The surface this binder covered was a stretch of β-strands with exposed aromatic and aliphatic side chains, bordered by loops offering charged groups and backbone hydrogen-bond partners. It belonged to an aminomethyltransferase folate-binding domain-containing protein from Microbacteriaceae, and the binder was a 63-residue helical minibinder that met it with helices 2 and 3. Every structure, gain, loss and tie described here was computed, not measured.

Target sequence: MKTITNVHPNEPARPRTEQQPMTNTTTAWHTPREAPSAAPEGDTATFGAAEVAYAVSLTDGVQRQQAVAFLQIDEAFLTDQIAALGASSLLARGELSIEGDVLIASGAVRLLTAVLQTAVRWTEIALVNDDGTEAALYLQSPALSVFLQPAAMSTWVMVVKDPAAADSAVLAQLIESNRARRPLGTAYLGTETAGSAKNHLFVRAAEGRPAEPQAWQVADVPSNTDPNSFIGDAGDDVGTAELVGRLAEFVRLPGA

Starting binder: MLKEQLEELKEKFKNNPNSLAIYSYASEIISSQDTEEEKKEARDKLWVAIMQLIVEHEKEENE

The two are predicted to dock like this:
């Protein structure tokens, strides 16, 4: 079985299959109750599990190791056969085209493959509530940043960050929107660059005061924390401006 | 019993690196409490217990 090994940007012919608009789209990355609407508005695309496996098959080295770890991909799923099924699905919906023996990527899959191949920092996000947990990944690369959100039937929703928005601002917006929906929820963030240990941040609402009505309790767990001396951290009470600053430091790209 | 649930969480995930699975389990623990006061206590204890679990798990990975 030969793996399709090359992808070039091109203008593929789009299939004439009518696309049904998703009016007031389903909350596919949620349990059946409620979808968050906290993610920044922007280009949104959905990929099947095999399509993601195809995109991951184009990565190497540490980028592949991080993608496998953060996307929680079973290594048995990363076969030439599964990747070929993913490429076939992408061809059928016009995300790929064939020129000779080379696949040409366009549309949203071009962005997915680019961000996976060049990701510098991965951040996993869990929004923990008493009615369920919502998950997202935030990938930062030099050219773009995206959210990847798990959805029903092993699909993934990609939301591209507005390039004009700061990384910390979009993360704060996600956390603030979650608080507005579920005031007692906790946000967990775990962040990692290649070759570094993961850092952790815990965020939840704190009781506000007249001068600071939207207060936050924030705790971090640095990667070098000694478990023999660590008994936990109740967290610092901070305002939203300081939370944004803590997020900016937490997801700062190396050399920035 | 919350204490037993926290012990079960730590045992279940001591060798499992999947952070999102931990938090799904935590959501179930909170949901299983009968009163809002008990849910608040569960949230507070889970906040600390999950930090401890993460620290212990990363020590094992970094060795």
């Amino acid at each position: 079985m030969k793996t399709i090994t090359n992808v070039h940007p091109n203008e593929p012919a789009r299939p004439r299959t009518e696309q049904q608009p998703m009016t007031n789209t389903t909350t596919a990355w949620h349990t059946p109750r409620e979808a968050p609407s906290a993610a920044p508005e922007g280009d949104t695309a959905t990929f099947g599990a095999a399509e993601v496996a195809y995109a991951v098959s184009l990565t190497d080295g540490v980028q592949r190791q991080q993608a496998v770890a953060f996307l929680q991909i079973d290594e048995a799923f990363l076969t030439d056969q599964i990747a070929a099924l993913g490429a076939s699905s992408l061809l059928a919906r016009g995300e790929l085209s064939i020129e000779g023996d080379v696949l040409i990527a366009s549309g949203a899959v071009r962005l997915l493959t680019a961000v996976l191949q060049t990701a510098v920092r991965w951040t996993e996000i869990a929004l923990v509530n008493d009615d369920g947990t919502e998950a997202a990944l935030y990938l930062q690369s030099p050219a773009l940043s995206v959210f990847l959100q798990p959805a029903a039937m092993s699909t993934w929703v990609m939301v591209v960050k507005d390039p004009a928005a700061a990384d910390s601002a979009v993360l704060a917006q996600l956390i603030e929107s979650n608080r507005a929906r579920r005031p007692l929820g906790t946000a967990y963030l775990g962040t990692e660059t290649a070759g570094s240990a993961k850092n952790h941040l815990f965020v939840r609402a704190a009781e506000g005061r007249p001068a600071e009505p939207q207060a936050w309790q924030v705790a971090d767990v640095p990667s070098n924390t000694d478990p023999n001396s660590f008994i936990g951290d109740a967290g610092d009470d901070v305002g939203t401006a300081e939370l944004v600053g803590r997020l900016a430091e937490f997801v700062r790209l190396p050399g920035a | 019993m919350l204490k037993e649930q926290l012990e079960e969480l730590k045992e279940k995930f001591k060798n499992n690196p999947n952070s999102l699975a931990i938090y799904s389990y935590a959501s179930e623990i909170i949901s299983s409490q009968d009163t809002e006061e008990e849910k608040k206590e569960a949230r507070d204890k889970l906040w600390v217990a999950i930090m401890q679990l993460i620290v212990e798990h990363e020590k094992e990975e970094n060795e």

Each step mutated the best design so far, called the parent.

Step 1 was E58I, and judged against the parent, the variant's predicted hold on the target was firmer. Near the end of binder helix 3, the glutamate had hydrogen-bonded to target H200. Isoleucine gave that up and rested against S223 in a target loop, while binder V55 lost touch with target T225. A hydrogen bond at the rim competes with water, so trading it for nonpolar packing may have cost little. E58I was carried forward.

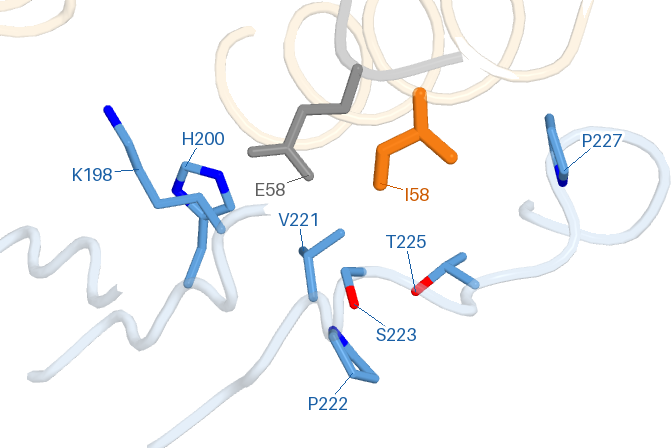
E58I beside target H200 and S223, with the old side chain in gray, the new one in orange and target residues in blue. Throughout, dashed lines are the polar contacts of just the one model drawn; only those that persist from model to model count as bonds in the text.

In step 2, A26D likely made the binder far looser than the parent, going by the prediction. The helix 2 alanine had only grazed target V128, and the variant could not be placed reliably on the target. Plausibly a carboxylate was unwelcome beside that hydrophobic side chain and near the acidic target D130. The alanine stayed.

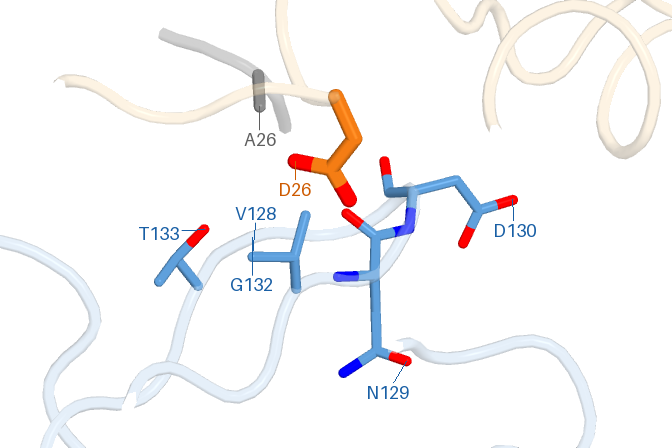
A26D laid onto the parent's pose, near target V128, D130 and T133.

In step 3, the K39Q variant lost predicted affinity. The helix 3 lysine had formed a salt bridge with target D130, which the neutral glutamine hardly reached. Binder E36 also ceased to sit close to the like charge of D130, but any relief was evidently too small to compensate. This single mutation suggested that the salt bridge mattered, and K39 was retained.

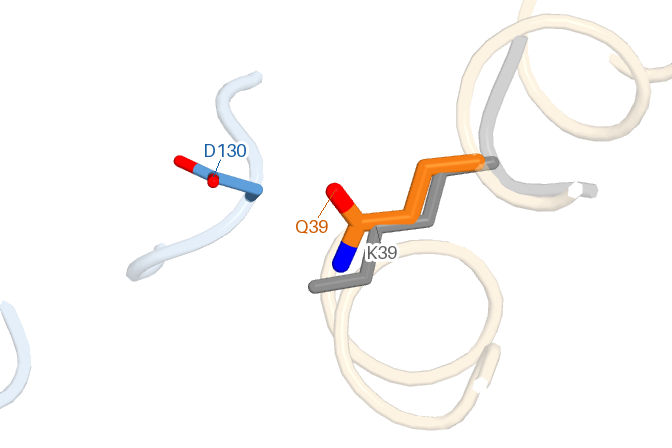
K39Q beside target D130.

Step 4 brought R43E+D44T, which in the model appeared to leave the binder far worse at binding. Both sites lay on helix 3. E43 kept the arginine's contact with target L184 and paired with target R182, while T44 replaced a salt bridge to target R204 with a hydrogen bond and packing. The binder shifted, however: its S27 lost hydrogen bonds to the backbone of target N129 and G132, and its I30 left target D130. The new salt bridge apparently could not offset these losses, though neither mutation could be blamed alone. Both were dropped.

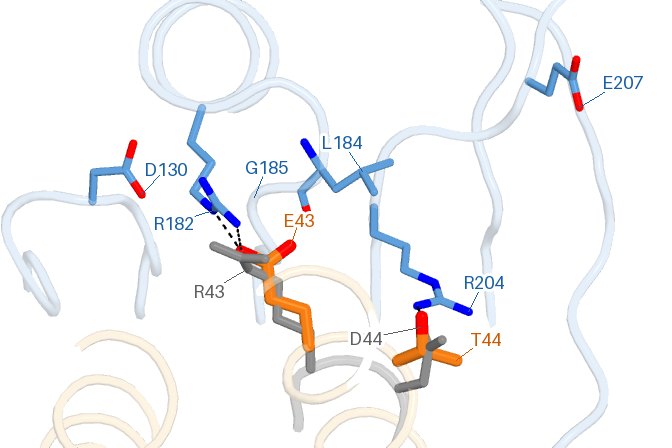
R43E+D44T among target D130, R182, L184 and R204.

For step 5, S27D+K39Y, the computed effect was strongly unfavorable for binding. The parent's S27 had nestled against target G132, bonding to the backbone there and at N129, while its K39 had paired with target D130. No trustworthy pose emerged for the variant. Aspartate cannot donate a hydrogen bond as serine does, and tyrosine has no positive charge, so the pair may have undone both attachments to this loop. The parent stood.

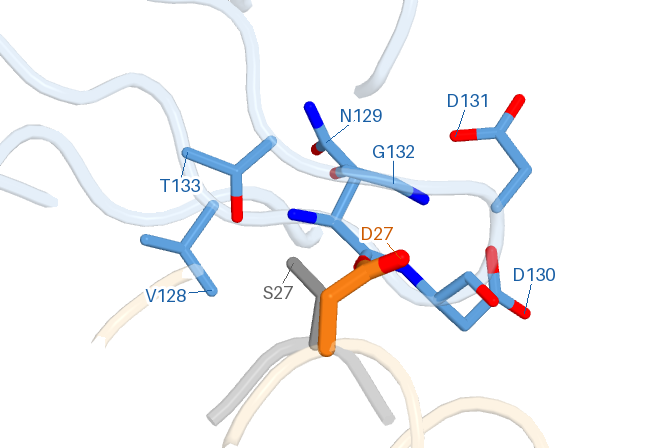
S27D laid onto the parent's pose, beside target N129, D130 and G132.

On step 6, L20R+S31L, predicted binding stayed about where it was. On helix 2, L20 had only brushed the target, whereas arginine lay against target Q72, A135 and P150. Binder position 31 skimmed target D130 with either side chain. Elsewhere, binder S19 and I54 gained contact with target Y188, but I50 lost target Y188 and F202, and W47 lost target A219. The gains and losses may have cancelled, and neither mutation was kept.

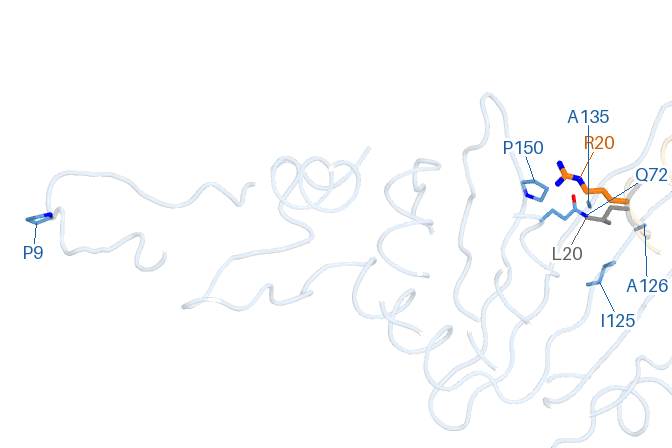
L20R near target Q72, A135 and P150.

Step 7 introduced M51Q+N62R, and the modelled hold was firmer than the parent's. On helix 3, glutamine preserved methionine's packing against target F202, V221 and F230 and added a hydrogen bond to the backbone of target D233. N62 had made no lasting contact, but the longer arginine reached the backbone of target S223 and T225. Binder W47 and Q52 also gained bonds to the target backbone, at A234 and I231 respectively, although binder I50 lost packing. Better bonding to these loops was a reasonable explanation, with the credit undivided between the mutations. Both entered the parent.

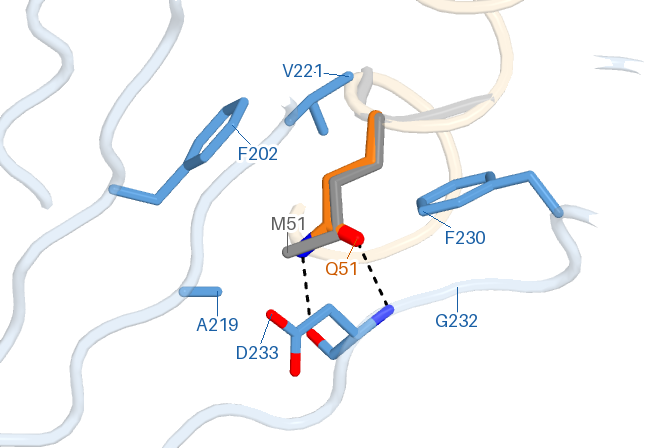
M51Q among target F202, V221, F230 and D233.

In step 8, Y23W+Q52N was predicted to make the binder tighter. On helix 2, tryptophan kept tyrosine's contacts with target A126, V128, Y188 and T133, and its larger ring system extended to T186 and F202. On helix 3, the shorter amide at 52 moved its hydrogen bond from the backbone of target I231 to that of G232. Binder V48 settled against target G232 and D233, and binder S31 bonded to the backbone of target D130. Fuller coverage of the hydrophobic strands probably helped, but neither mutation was tested alone. Both were carried forward.

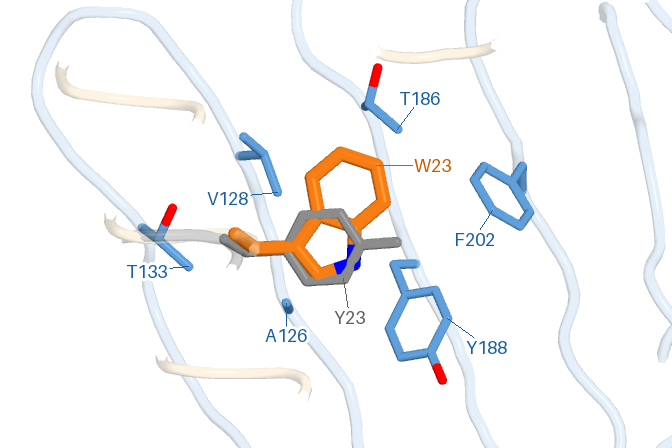
Y23W over target A126, V128, T186, Y188 and F202.

In step 9, the R43E+V48A variant suffered a large loss of predicted affinity. E43 still touched target L184 and added a hydrogen bond to target T186, while the smaller A48 kept target G232 but lost D233. Binder S19 lost its bond to target E124, and S27 again let go of the backbone of target N129 and G132. That recurrence hinted that a negative charge at 43 unsettled the grip on this acidic loop, although R43E never appeared alone. The pair was discarded.

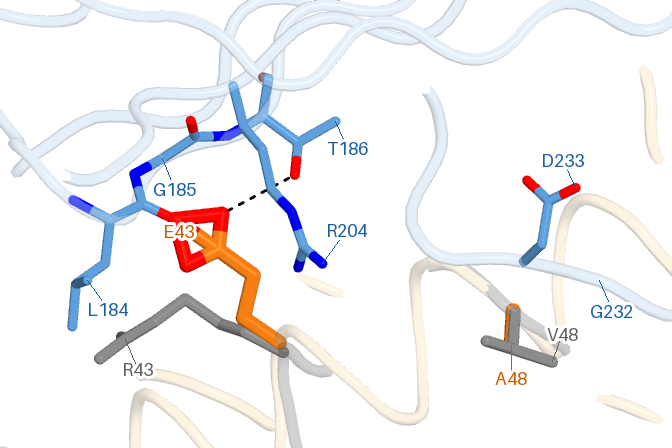
R43E+V48A near target L184, T186, G232 and D233.

Step 10, K40N+Q51Y, appeared in the model to leave the binder much worse at binding. On helix 3, K40 had formed a salt bridge with target E207, whereas asparagine merely brushed target L184. Tyrosine at 51 still lay against target F202, V221 and F230 but lacked glutamine's bond to the D233 backbone. Farther off, binder S19 lost its bonds to target E124 and Y188. The missing charge, the bulky ring or both could have been responsible, and the parent was unchanged.

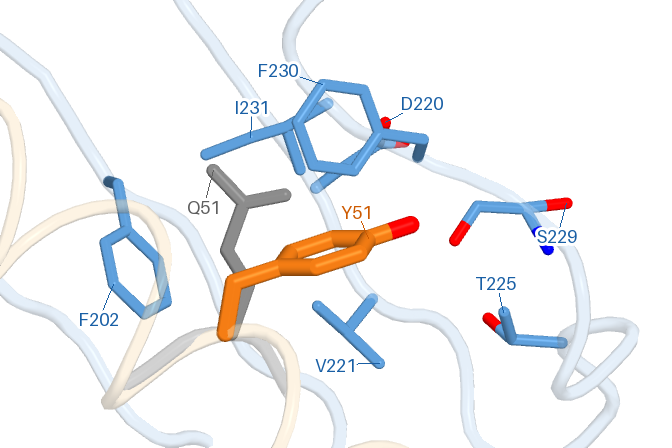
Q51Y among target F202, V221, F230 and I231.

For step 11, D44E, the computed effect on binding was about neutral. The longer acid kept both the salt bridge to target R204 and the proximity to the like-charged target E207, so the local chemistry was much the same. Binder R43 gained a salt bridge with target D130, without evident benefit. D44 remained.

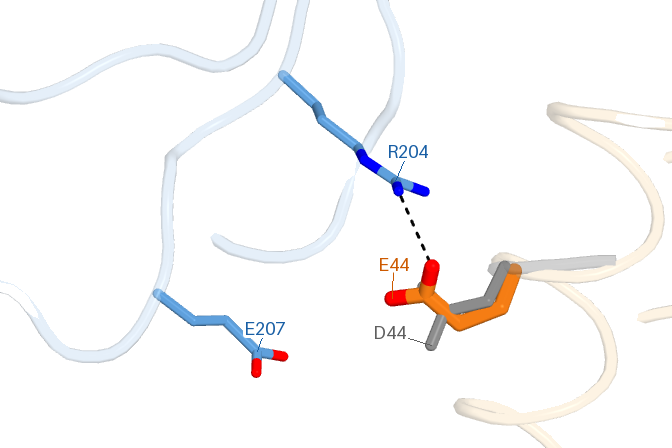
D44E beside target R204 and E207.

On step 12, W23E+K59V, predicted binding went down sharply. Glutamate at 23 still touched target A126, V128 and Y188 but no longer reached T186 or F202, while valine at 59 rested on target P227 as lysine had. The binder shifted, breaking the bond from its S31 to target D130 and the salt bridge from its K40 to target E207. Replacing a broad ring with a charge on a hydrophobic patch seemed the likelier cause, though the pairing left that unproven. Neither was kept.

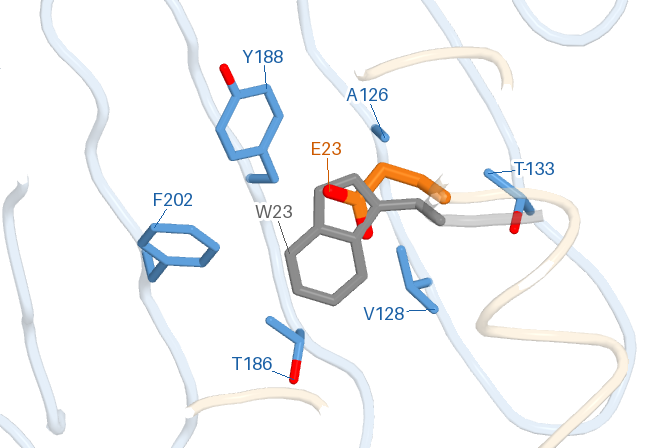
W23E over target A126, V128, Y188 and F202.

Step 13 combined Q51N+I54S, and compared with the parent, the predicted hold was far looser. Binder I54 had covered target H200, F202 and V221, next to the patch occupied by Q51. The variant had no dependable pose, so its contacts could not be read. Shortening both side chains presumably removed too much packing from the same area. The parent stood.

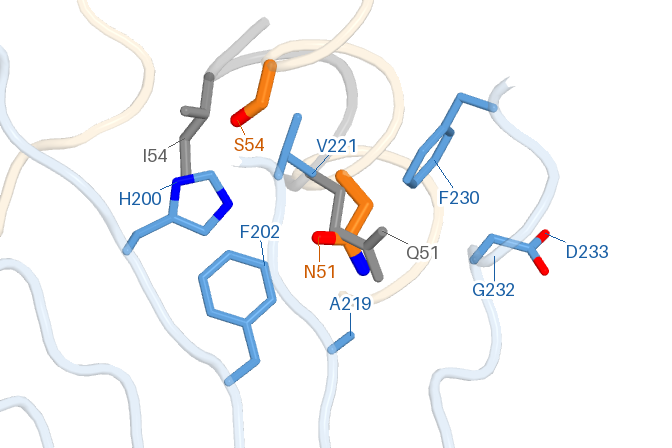
Q51N+I54S with target H200, F202, V221 and F230.

In step 14, V55M likely left the binder neither tighter nor looser in the model. Methionine kept valine's contacts from helix 3 to target P227 and F230 and also reached T225. Valine apparently already supplied what this loop rewarded, and it was retained.

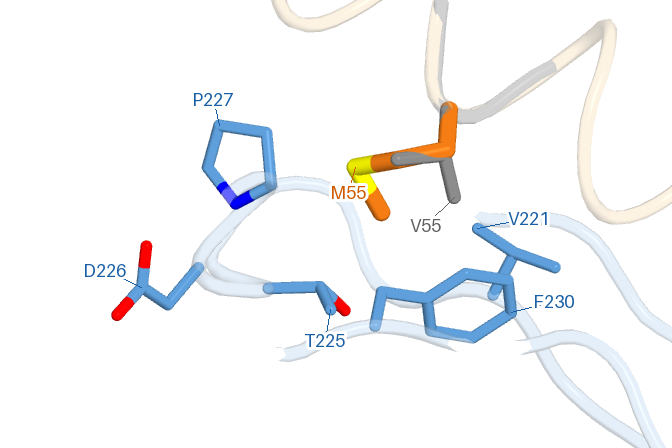
V55M beside target T225, P227 and F230.

In step 15, the Q51M+R62N variant roughly kept its predicted affinity, despite reversing step 7. The bonds to the backbone of target S223, T225, D233 and A234 disappeared. In exchange, methionine added packing against target A219, binder I58 met target S223, and binder R43 paired with target D130. These may have compensated, but the contacts did not fully explain why the earlier advantage faded once W23 and N52 were present. The reversal was not adopted.

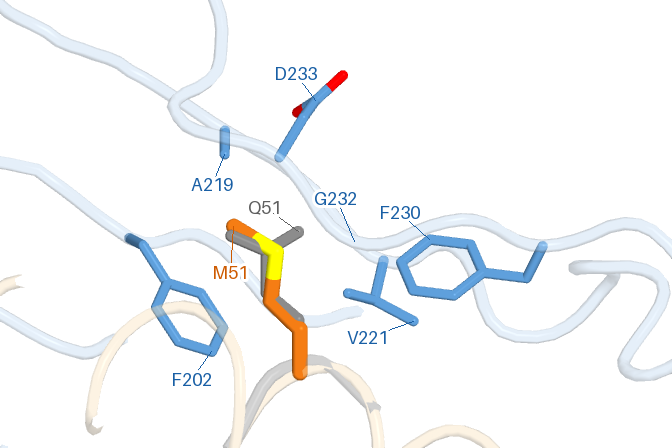
Q51M among target F202, A219, V221 and D233.

The best design overall was the one from step 8, carrying Y23W+M51Q+Q52N+E58I+N62R. It was predicted to bind far better than the starting design, with a confidently modelled interface.

Final binder: MLKEQLEELKEKFKNNPNSLAIWSYASEIISSQDTEEEKKEARDKLWVAIQNLIVEHIKEERE

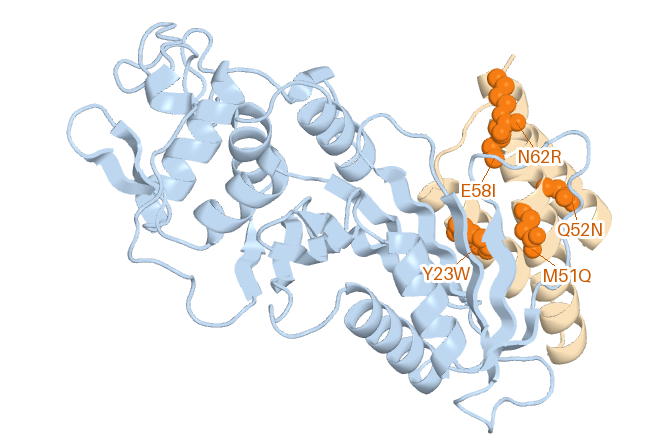
The final complex, with the target in pale blue, the binder in pale orange and side chains that differ from the start as orange spheres.

Taken together, the predictions favored broad aromatic side chains over the target's strands: binder W23 across V128, Y188 and F202, and binder W47, never mutated, across T186, F202 and R204. Binder I54 and V55 extended that nonpolar surface, with methionine tolerated at 55, and isoleucine beat glutamate at 58. Position 51 suited a long, flexible glutamine or methionine.

Around that core, the favored designs had small polar side chains at binder 27 and 52 to bond with the target's loop backbone. They also matched charges, with binder K39 facing target D130, K40 facing target E207, and either acid at 44 facing target R204. The predictions argued most directly against aspartate at binder 26 and against losing the charge at 39. On the weaker evidence of paired mutations, they also advised avoiding acids at 23, 27 and 43, tyrosine at 51, and shortening 51 and 54 together.